Antibody recognition of a NifU C-terminal domain

A methionine lay at the centre of this site, offering a flexible, nonpolar side chain from one of the target's helices. The target was the NIF system FeS cluster assembly NifU C-terminal domain-containing protein from Microbacterium, possibly a single domain of it, and the binder was an antibody Fv. All structures and binding effects described here were computed, not measured.

Target sequence: MQMMSSLIAEVDAALGGLRTALEAGGYGLSVDDVQPDGTVQLAVTAGSEACEECVMPDDMLVLMAERAISERGLALGGVQLRKDWPGK

Starting design: VH: EVQLLESGGGLVQPGGSLRLSCAASGFTIRRAYIGWVRQAPGKGLEWVSSIWVMFGLIYYADSVKGRFTISRDNSKNTLYLQMNSLRAEDTAVYYCAKGEYKYGSLYFDYWGQGTLVTVSS VL: DIQMTQSPSSLSASVGDRVTITCRASQYIRFGLNWYQQKPGKAPKLLIYSNSNLQSGVPSRFSGSGSGTDFTLTISSLQPEDFATYYCQQFDVFTSTFGQGTKVEIK

Computed backbone of the complex, before any changes:
């Protein structure tokens, strides 16, 4: 479990730039999990000020996340997104 | 309705600098993806740079990286391309273009008329 | 970067002919491929986006097909106003690359 926590922290650090870009539109980005096969599970959340027209397209977000993880030297699998739009 | 107007082109010596402007109307650049595409005389199209303004995401072609800088003024609805250390191969008509994302694709659906940059001794 | 190679570089055809232009990517493209028309002295005009979607206002004689690395623009019945140079383009978040162009001349 400690190895998975450390890997989640490394992925989270790799995504800092992408998180900042999403925050400009009112969206948050967090790492839910890294699966045993290396698949990264990301959650995108909408804040109270989120601009519906400002959401980054899923395919683009996945590509940017994969590149950020790879550039940090993490040899992980793919990226999967979960969208959590809690009422705005 | 959507319009883009480039300006600031001209004749400049190698090593010189120019700043191009792209004035937009009919949409706000703040939420837009905007690119610069150039075309050397008698040659094809070459992508130069793009900005997704709202996200602060800026990308450059390798041929201009370190020499060209995109910036913007949202209050004037205008994008700029600062071109430094200009070379003869930078001679081209420079277009700005508004991008769109649809069906998993990015593409330029509106283009300006272009502004000519000539880099010559 | 992804290289885009168009064929042919130029062609001559008669009004009414079926014209086919191909574009080959050096690697798999994720966001699909776009086609532009450019007439002398004018800015490019979008024809097709994401492989096969016809832009509004573009005549139905234009069509696009293909996926992965091999793509085709077809003009089913060439008209006099179709004299132009055609460019393919791949476009992702990080970069964009155009083909070198195909000049279509009408006899």
């Amino acid at each position: 479990m400690q190895m998975m926590s450390s890997l989640i922290a490394e992925v989270d650090a790799a995504l800092g730039g992408l998180r900042t870009a999403l925050e400009a539109g009112g969206y948050g980005l967090s790492v839910d999990d890294v699966q045993p096969d290396g698949t990264v599970q990301l959650a995108v959340t909408a804040g109270s000020e989120a601009c519906e027209e400002c959401v980054m397209p899923d395919d683009m977000l996945v590509l940017m996340a994969e590149r950020a993880i790879s550039e940090r030297g993490l040899a992980l699998g793919g990226v999967q997104l979960r969208k959590d739009w809690p009422g705005k | 309705e959507v319009q883009l107007l480039e300006s600031g082109g001209g004749l400049v010596q190698p090593g010189g600098s120019l700043r191009l402007s792209c004035a937009a109307s009919g949409f706000t650049i703040r939420r837009a993806y905007i690119g610069w595409v150039r075309q050397a005389p008698g040659k094809g199209l070459e992508w130069v740079s793009s900005i997704w303004v709202m996200f602060g995401l800026i990308y450059y072609a390798d041929s201009v990286k370190g020499r060209f800088t995109i910036s913007r003024d949202n209050s004037k609805n205008t994008l700029y391309l600062q071109m430094n250390s200009l070379r003869a191969e930078d001679t081209a008509v420079y277009y700005c273009a508004k991008g769109e994302y649809k069906y998993g694709s990015l593409y330029f659906d509106y283009w300006g008329q272009g502004t000519l940059v000539t880099v010559s001794s | 970067d992804i290289q885009m190679t168009q064929s042919p570089s130029s062609l001559s055809a008669s009004v009414g002919d079926r014209v086919t232009i191909t574009c080959r990517a050096s690697q798999y493209i994720r966001f699909g491929l776009n086609w532009y028309q450019q007439k002398p002295g004018k800015a490019p005009k979008l024809l097709i986006y994401s492989n096969s979607n016809l832009q509004s206002g573009v005549p139905s004689r234009f069509s696009g097909s293909g996926s992965g690395t091999d793509f085709t623009l077809t003009i089913s019945s060439l008209q006099p106003e179709d004299f132009a140079t055609y460019y393919c383009q791949q476009f992702d978040v990080f970069t964009s690359t155009f083909g070198q162009g195909t000049k279509v001349e009408i006899k």

Numbering runs sequentially along each chain. Antibody residues are marked VH or VL, and unmarked residues belong to the target.

That methionine, Met60, shared its helix with Leu63, Met64, Glu66 and Arg67. A loop carrying Cys51, Glu53, Cys54, Met56 and Pro57 preceded it, and another helix contributed Ala21, Leu22 and Gly25. In the starting design, VH Trp52, Tyr101 and Leu106 surrounded Met60 together with VL Phe31 and Val93. Each mutant was made from the best design so far and compared with it.

The first mutant combined VH R31W, Y101V and G104R and was expected to weaken binding greatly. VH Tyr101 had rested on Pro57 and Met60, while VH Arg31 had grazed Cys51 and Cys54, and VH Gly104 had grazed Asp59. The mutant could not be placed reliably on the target, so no single substitution could be blamed. The starting design was retained.

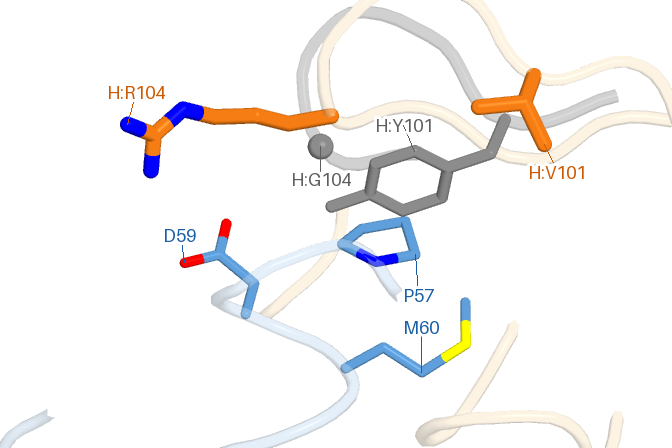
VH Y101V and G104R, overlaid on the earlier pose near Pro57, Asp59 and Met60, with old side chains gray, new ones orange and target residues blue. Throughout, dashed lines are the polar contacts of just the one model drawn; some don't hold up in repeat predictions, and the text doesn't count them.

The VH F55Y mutant seemed, in the model, to bind more strongly than the starting design. In CDR-H2, VH Phe55 had lain against Ala21 and Met56. Tyrosine kept these contacts, reached Leu22 and Gly25, and hydrogen-bonded to the backbone of Cys54 and Met56. Nearby antibody residues also gained packing. The added hydroxyl probably anchored the ring between helix and loop, and the substitution was carried forward.

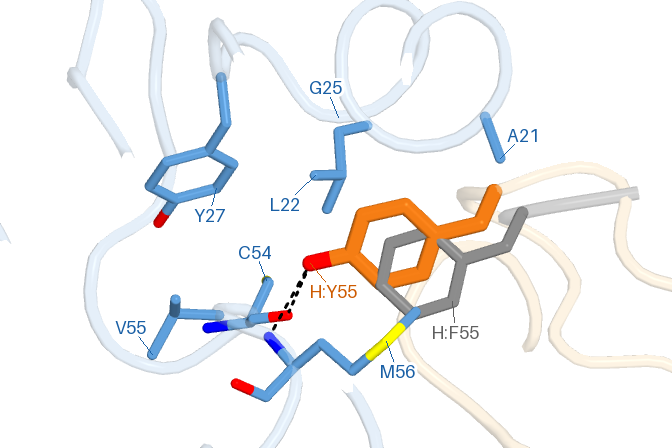
VH F55Y among the target's Ala21, Leu22, Gly25, Tyr27, Cys54 and Met56.

Next door, VH M54V was predicted to strengthen binding. The methionine had touched Gly25, Cys51 and Cys54, whereas valine met only Cys54. The contacts did not explain the gain, although a short, branched side chain has less freedom to lose on binding. Valine was kept.

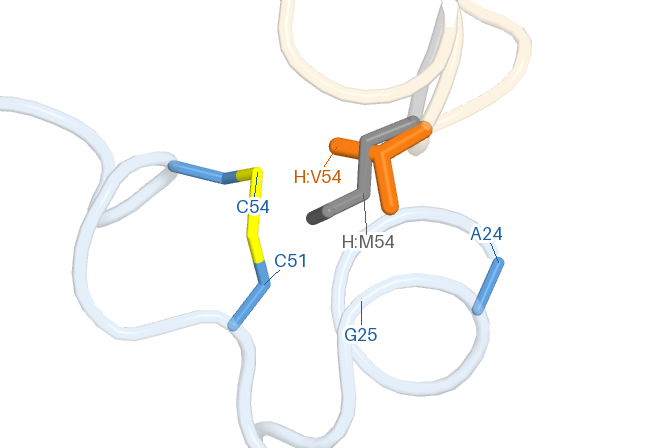
VH M54V beside the target's Gly25, Cys51 and Cys54.

The substitution VH Y55L gave a far looser predicted hold. The tyrosine, by now also touching Tyr27, had supplied both a flat ring and backbone hydrogen bonds. Leucine offered neither, and no dependable pose emerged. Since phenylalanine had been accommodated, nonpolar character without a ring appeared insufficient, and tyrosine stayed.

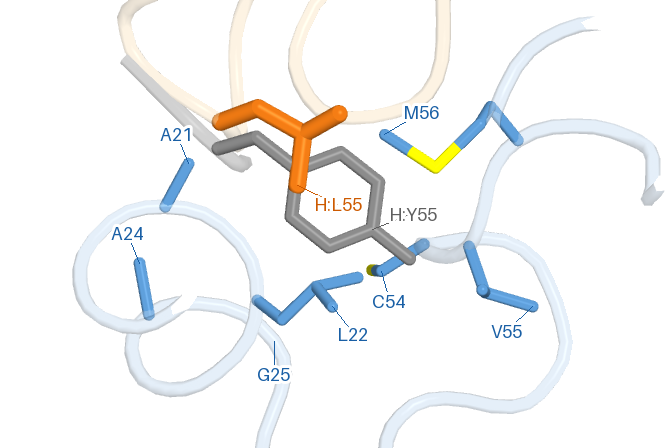
VH Y55L with the target's Ala21, Leu22, Gly25, Cys54 and Met56.

Given VH Y59F, the mutant was expected to roughly equal the best design so far. This CDR-H2 tyrosine had only brushed Met64, and phenylalanine made no lasting contact. The hydroxyl apparently contributed little here, and the substitution was not adopted.

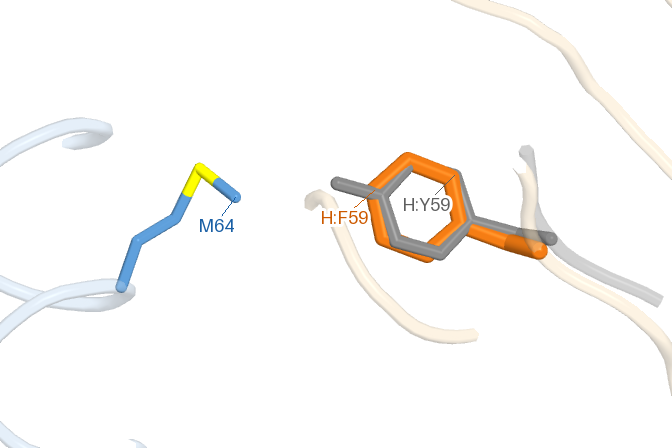
VH Y59F near the target's Met64.

With VL R30K, predicted binding held about steady. The CDR-L1 arginine had leaned on Leu63 and formed a salt bridge with Glu66. The shorter lysine lost the bridge and scarcely reached Leu63. Ion pairs at an interface's edge compete with water, which may explain why the loss cost so little. Arginine remained.

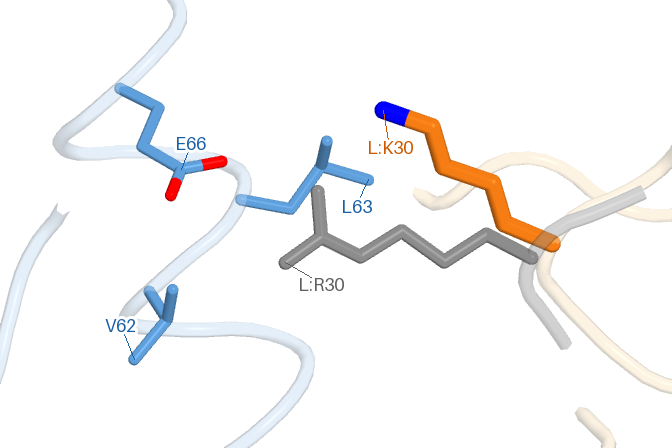
VL R30K beside the target's Val62, Leu63 and Glu66.

VH Y55D was expected to weaken binding severely. The tyrosine's packing against Ala21, Leu22, Gly25, Tyr27 and Met56 gave way to a complex with no trustworthy arrangement. Aspartate lacked the ring, as leucine had, and would also have brought a charge into largely nonpolar surroundings. It was discarded.

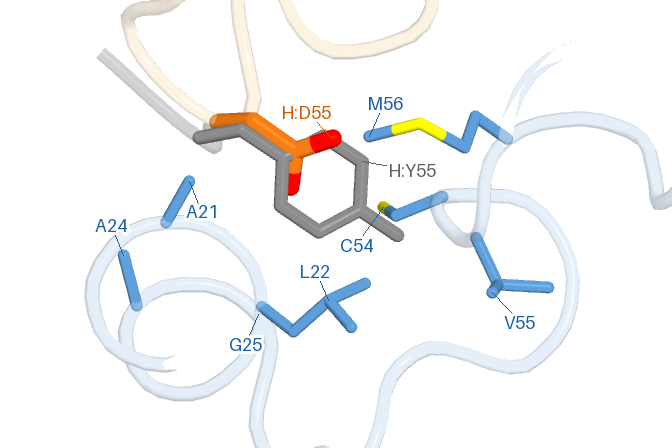
VH Y55D with the target's Ala21, Leu22, Gly25, Cys54 and Met56.

The VL F94W mutant appeared to bind about as strongly as the best design so far in the prediction. In CDR-L3, the phenylalanine had covered Leu63, Met64 and Arg67. Tryptophan instead met Met56, Met60 and Met64, while VL Asp92 gained a salt bridge to Arg67. The larger ring seemed to trade one patch for another, and it was not kept.

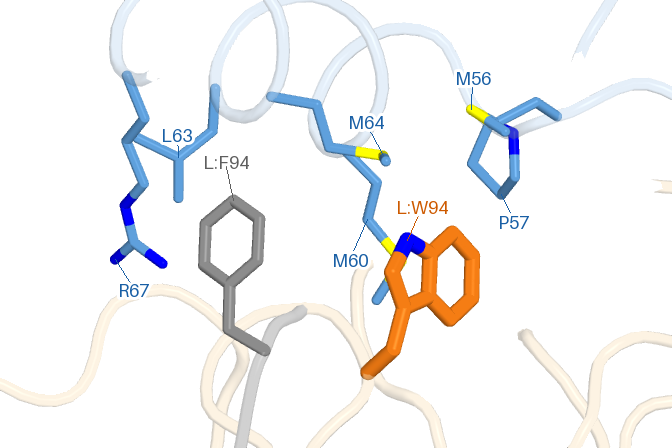
VL F94W among the target's Met56, Met60, Leu63, Met64 and Arg67.

VL F94Q was likewise predicted to leave binding essentially unchanged. Glutamine gave up Leu63 and Met64 but lay against Arg67 and hydrogen-bonded to it, and the VL Asp92 salt bridge appeared again. Polar contacts may have offset the lost packing, so this position evidently did not require a ring. Phenylalanine was retained.

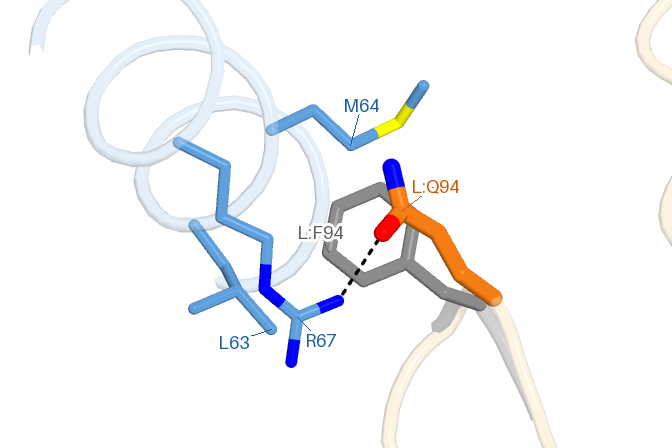
VL F94Q beside the target's Leu63, Met64 and Arg67.

After VH Y101N, the computed hold was neither clearly tighter nor looser. The CDR-H3 tyrosine had packed against Pro57 and Met60 and hydrogen-bonded to Asp59, whereas asparagine merely skimmed Glu53. VL Asp92 again paired with Arg67, but the contacts did not fully explain such tolerance. The substitution was set aside.

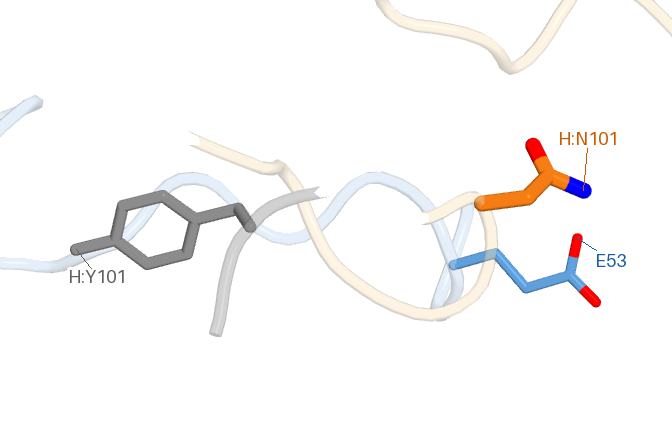
VH Y101N near the target's Glu53, with the earlier binder overlaid on the new pose.

Given VH W52V, V54A and Y59G together, the mutant was expected to fall far short of the best design so far. VH Trp52 had spanned Met56, Pro57 and Met60, VH Val54 had met Cys54, and VH Tyr59 had lightly touched Met64. With all these side chains reduced, no convincing pose was found. Loss of the broad tryptophan ring was a plausible cause but was not tested alone. None of the substitutions was kept.

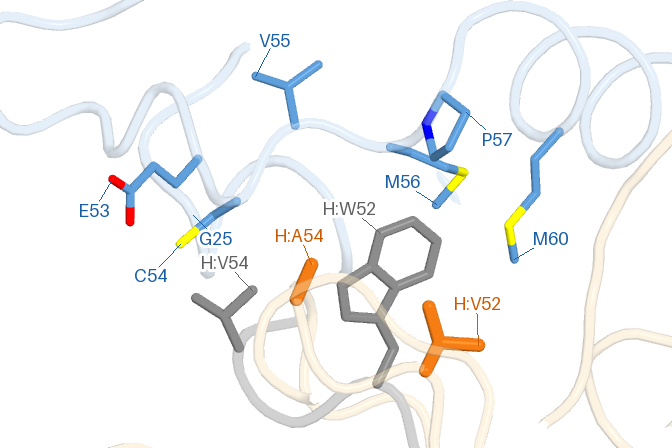
VH W52V and V54A facing the target's Cys54, Met56, Pro57 and Met60.

With VH L106P, modelled binding stayed about level. Proline packed against Met60 as leucine had, although VH Tyr101 lost its contact with Met60 and its hydrogen bond to Asp59. Either nonpolar side chain seemed adequate at this CDR-H3 position, and leucine stayed.

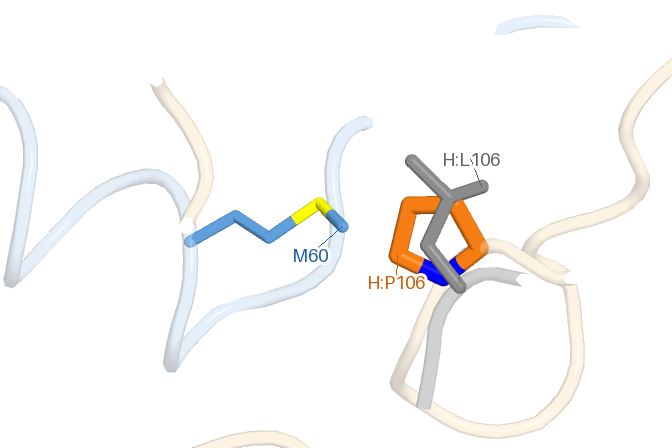
VH L106P against the target's Met60.

VH R31K, combined with VL I29L and V93P, was expected to improve binding. In CDR-H1, VH Arg31 had by then settled against Cys51, Glu53 and Cys54, with a salt bridge to Glu53. Lysine preserved all of this except the Cys51 contact. VL Pro93 covered Met60, Leu63 and Met64 just as valine had, and neither residue at VL position 29 steadily touched the target. Proline may have stiffened CDR-L3, but the contacts revealed no source for the gain, and all three substitutions were carried forward together.

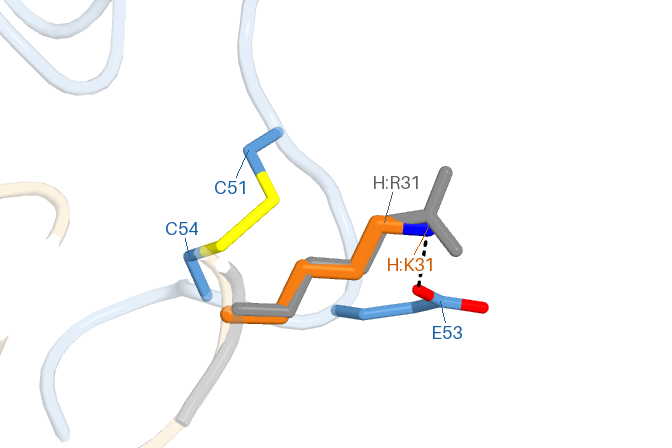
VH R31K beside the target's Cys51, Glu53 and Cys54.

The VH K31L mutant seemed, by computation, to bind less strongly than the best design so far. Leucine still touched Glu53 but lost the salt bridge and the Cys54 contact. Elsewhere, VH Trp52 slipped from Met60, VH Tyr101 from Asp59 and VL Pro93 from Met64. New contacts from VH Val54 to Cys51 and from VL Asp92 to Arg67 evidently did not compensate. A positive charge probably helped seat the antibody on the loop, and lysine was retained.

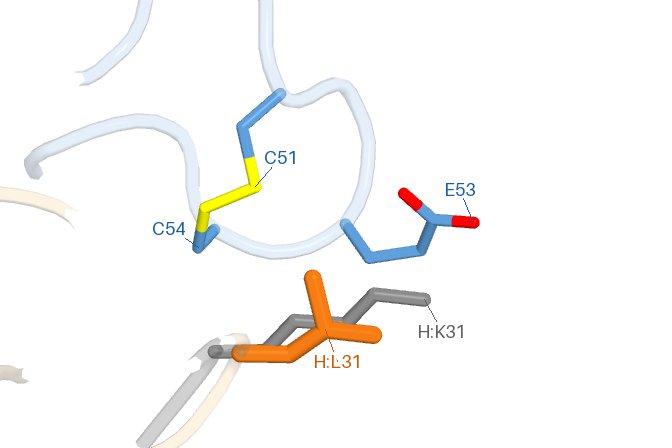
VH K31L beside the target's Cys51, Glu53 and Cys54.

VH G99I was predicted to strengthen binding. Neither glycine nor isoleucine made steady contact with the target from this CDR-H3 position. However, VH Tyr33 now reached Met60, and VH Trp52 reached Cys54. The added bulk may have acted indirectly by bracing the antibody's loops, and the substitution was kept.

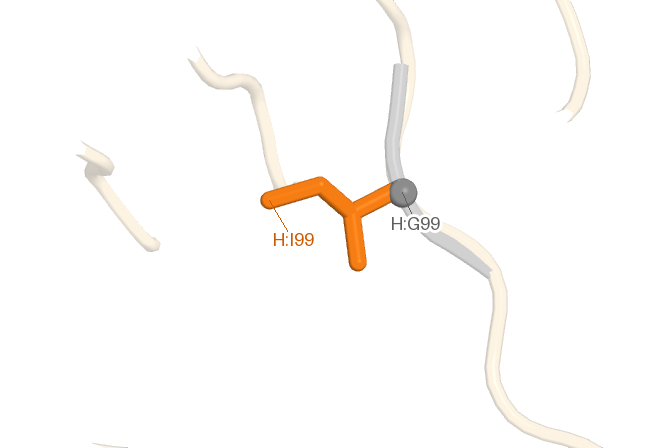
VH G99I, with no target residue close enough to be drawn.

The best design overall thus carried VH R31K, M54V, F55Y and G99I with VL I29L and V93P. It was predicted to bind far better than the starting design, through a confidently modelled interface.

Final design: VH: EVQLLESGGGLVQPGGSLRLSCAASGFTIRKAYIGWVRQAPGKGLEWVSSIWVVYGLIYYADSVKGRFTISRDNSKNTLYLQMNSLRAEDTAVYYCAKIEYKYGSLYFDYWGQGTLVTVSS VL: DIQMTQSPSSLSASVGDRVTITCRASQYLRFGLNWYQQKPGKAPKLLIYSNSNLQSGVPSRFSGSGSGTDFTLTISSLQPEDFATYYCQQFDPFTSTFGQGTKVEIK

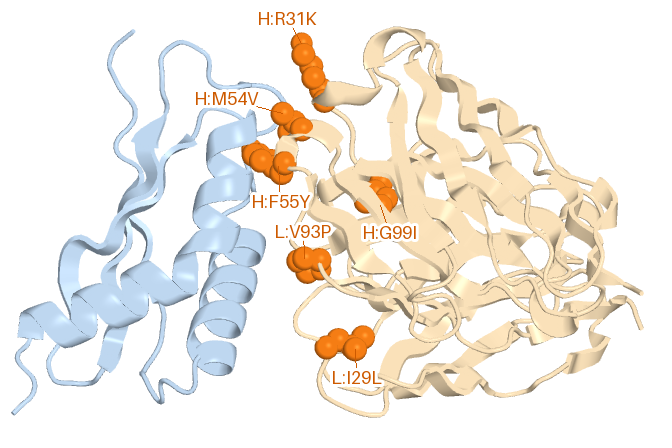
The whole final complex, with the target pale blue, the antibody pale orange and side chains that differ from the start shown as orange spheres.

The predictions favored a nonpolar enclosure for Met60 and its neighbours Leu63 and Met64, built from VH Tyr33 and Trp52 with VL Phe31 and Pro93. The clearest preference was for an aromatic ring at VH position 55, ideally tyrosine, lying between Ala21 and Met56 and hydrogen-bonding to the backbone of Cys54. They also favored compact valine at VH 54, a positive side chain at VH 31 facing Glu53, and isoleucine over glycine at VH 99. VL positions 30 and 94 and VH positions 59, 101 and 106 tolerated the single substitutions tried. The changes to avoid were leucine or aspartate at VH 55, leucine at VH 31, the combination of VH R31W, Y101V and G104R, and shrinking VH Trp52, Val54 and Tyr59 together.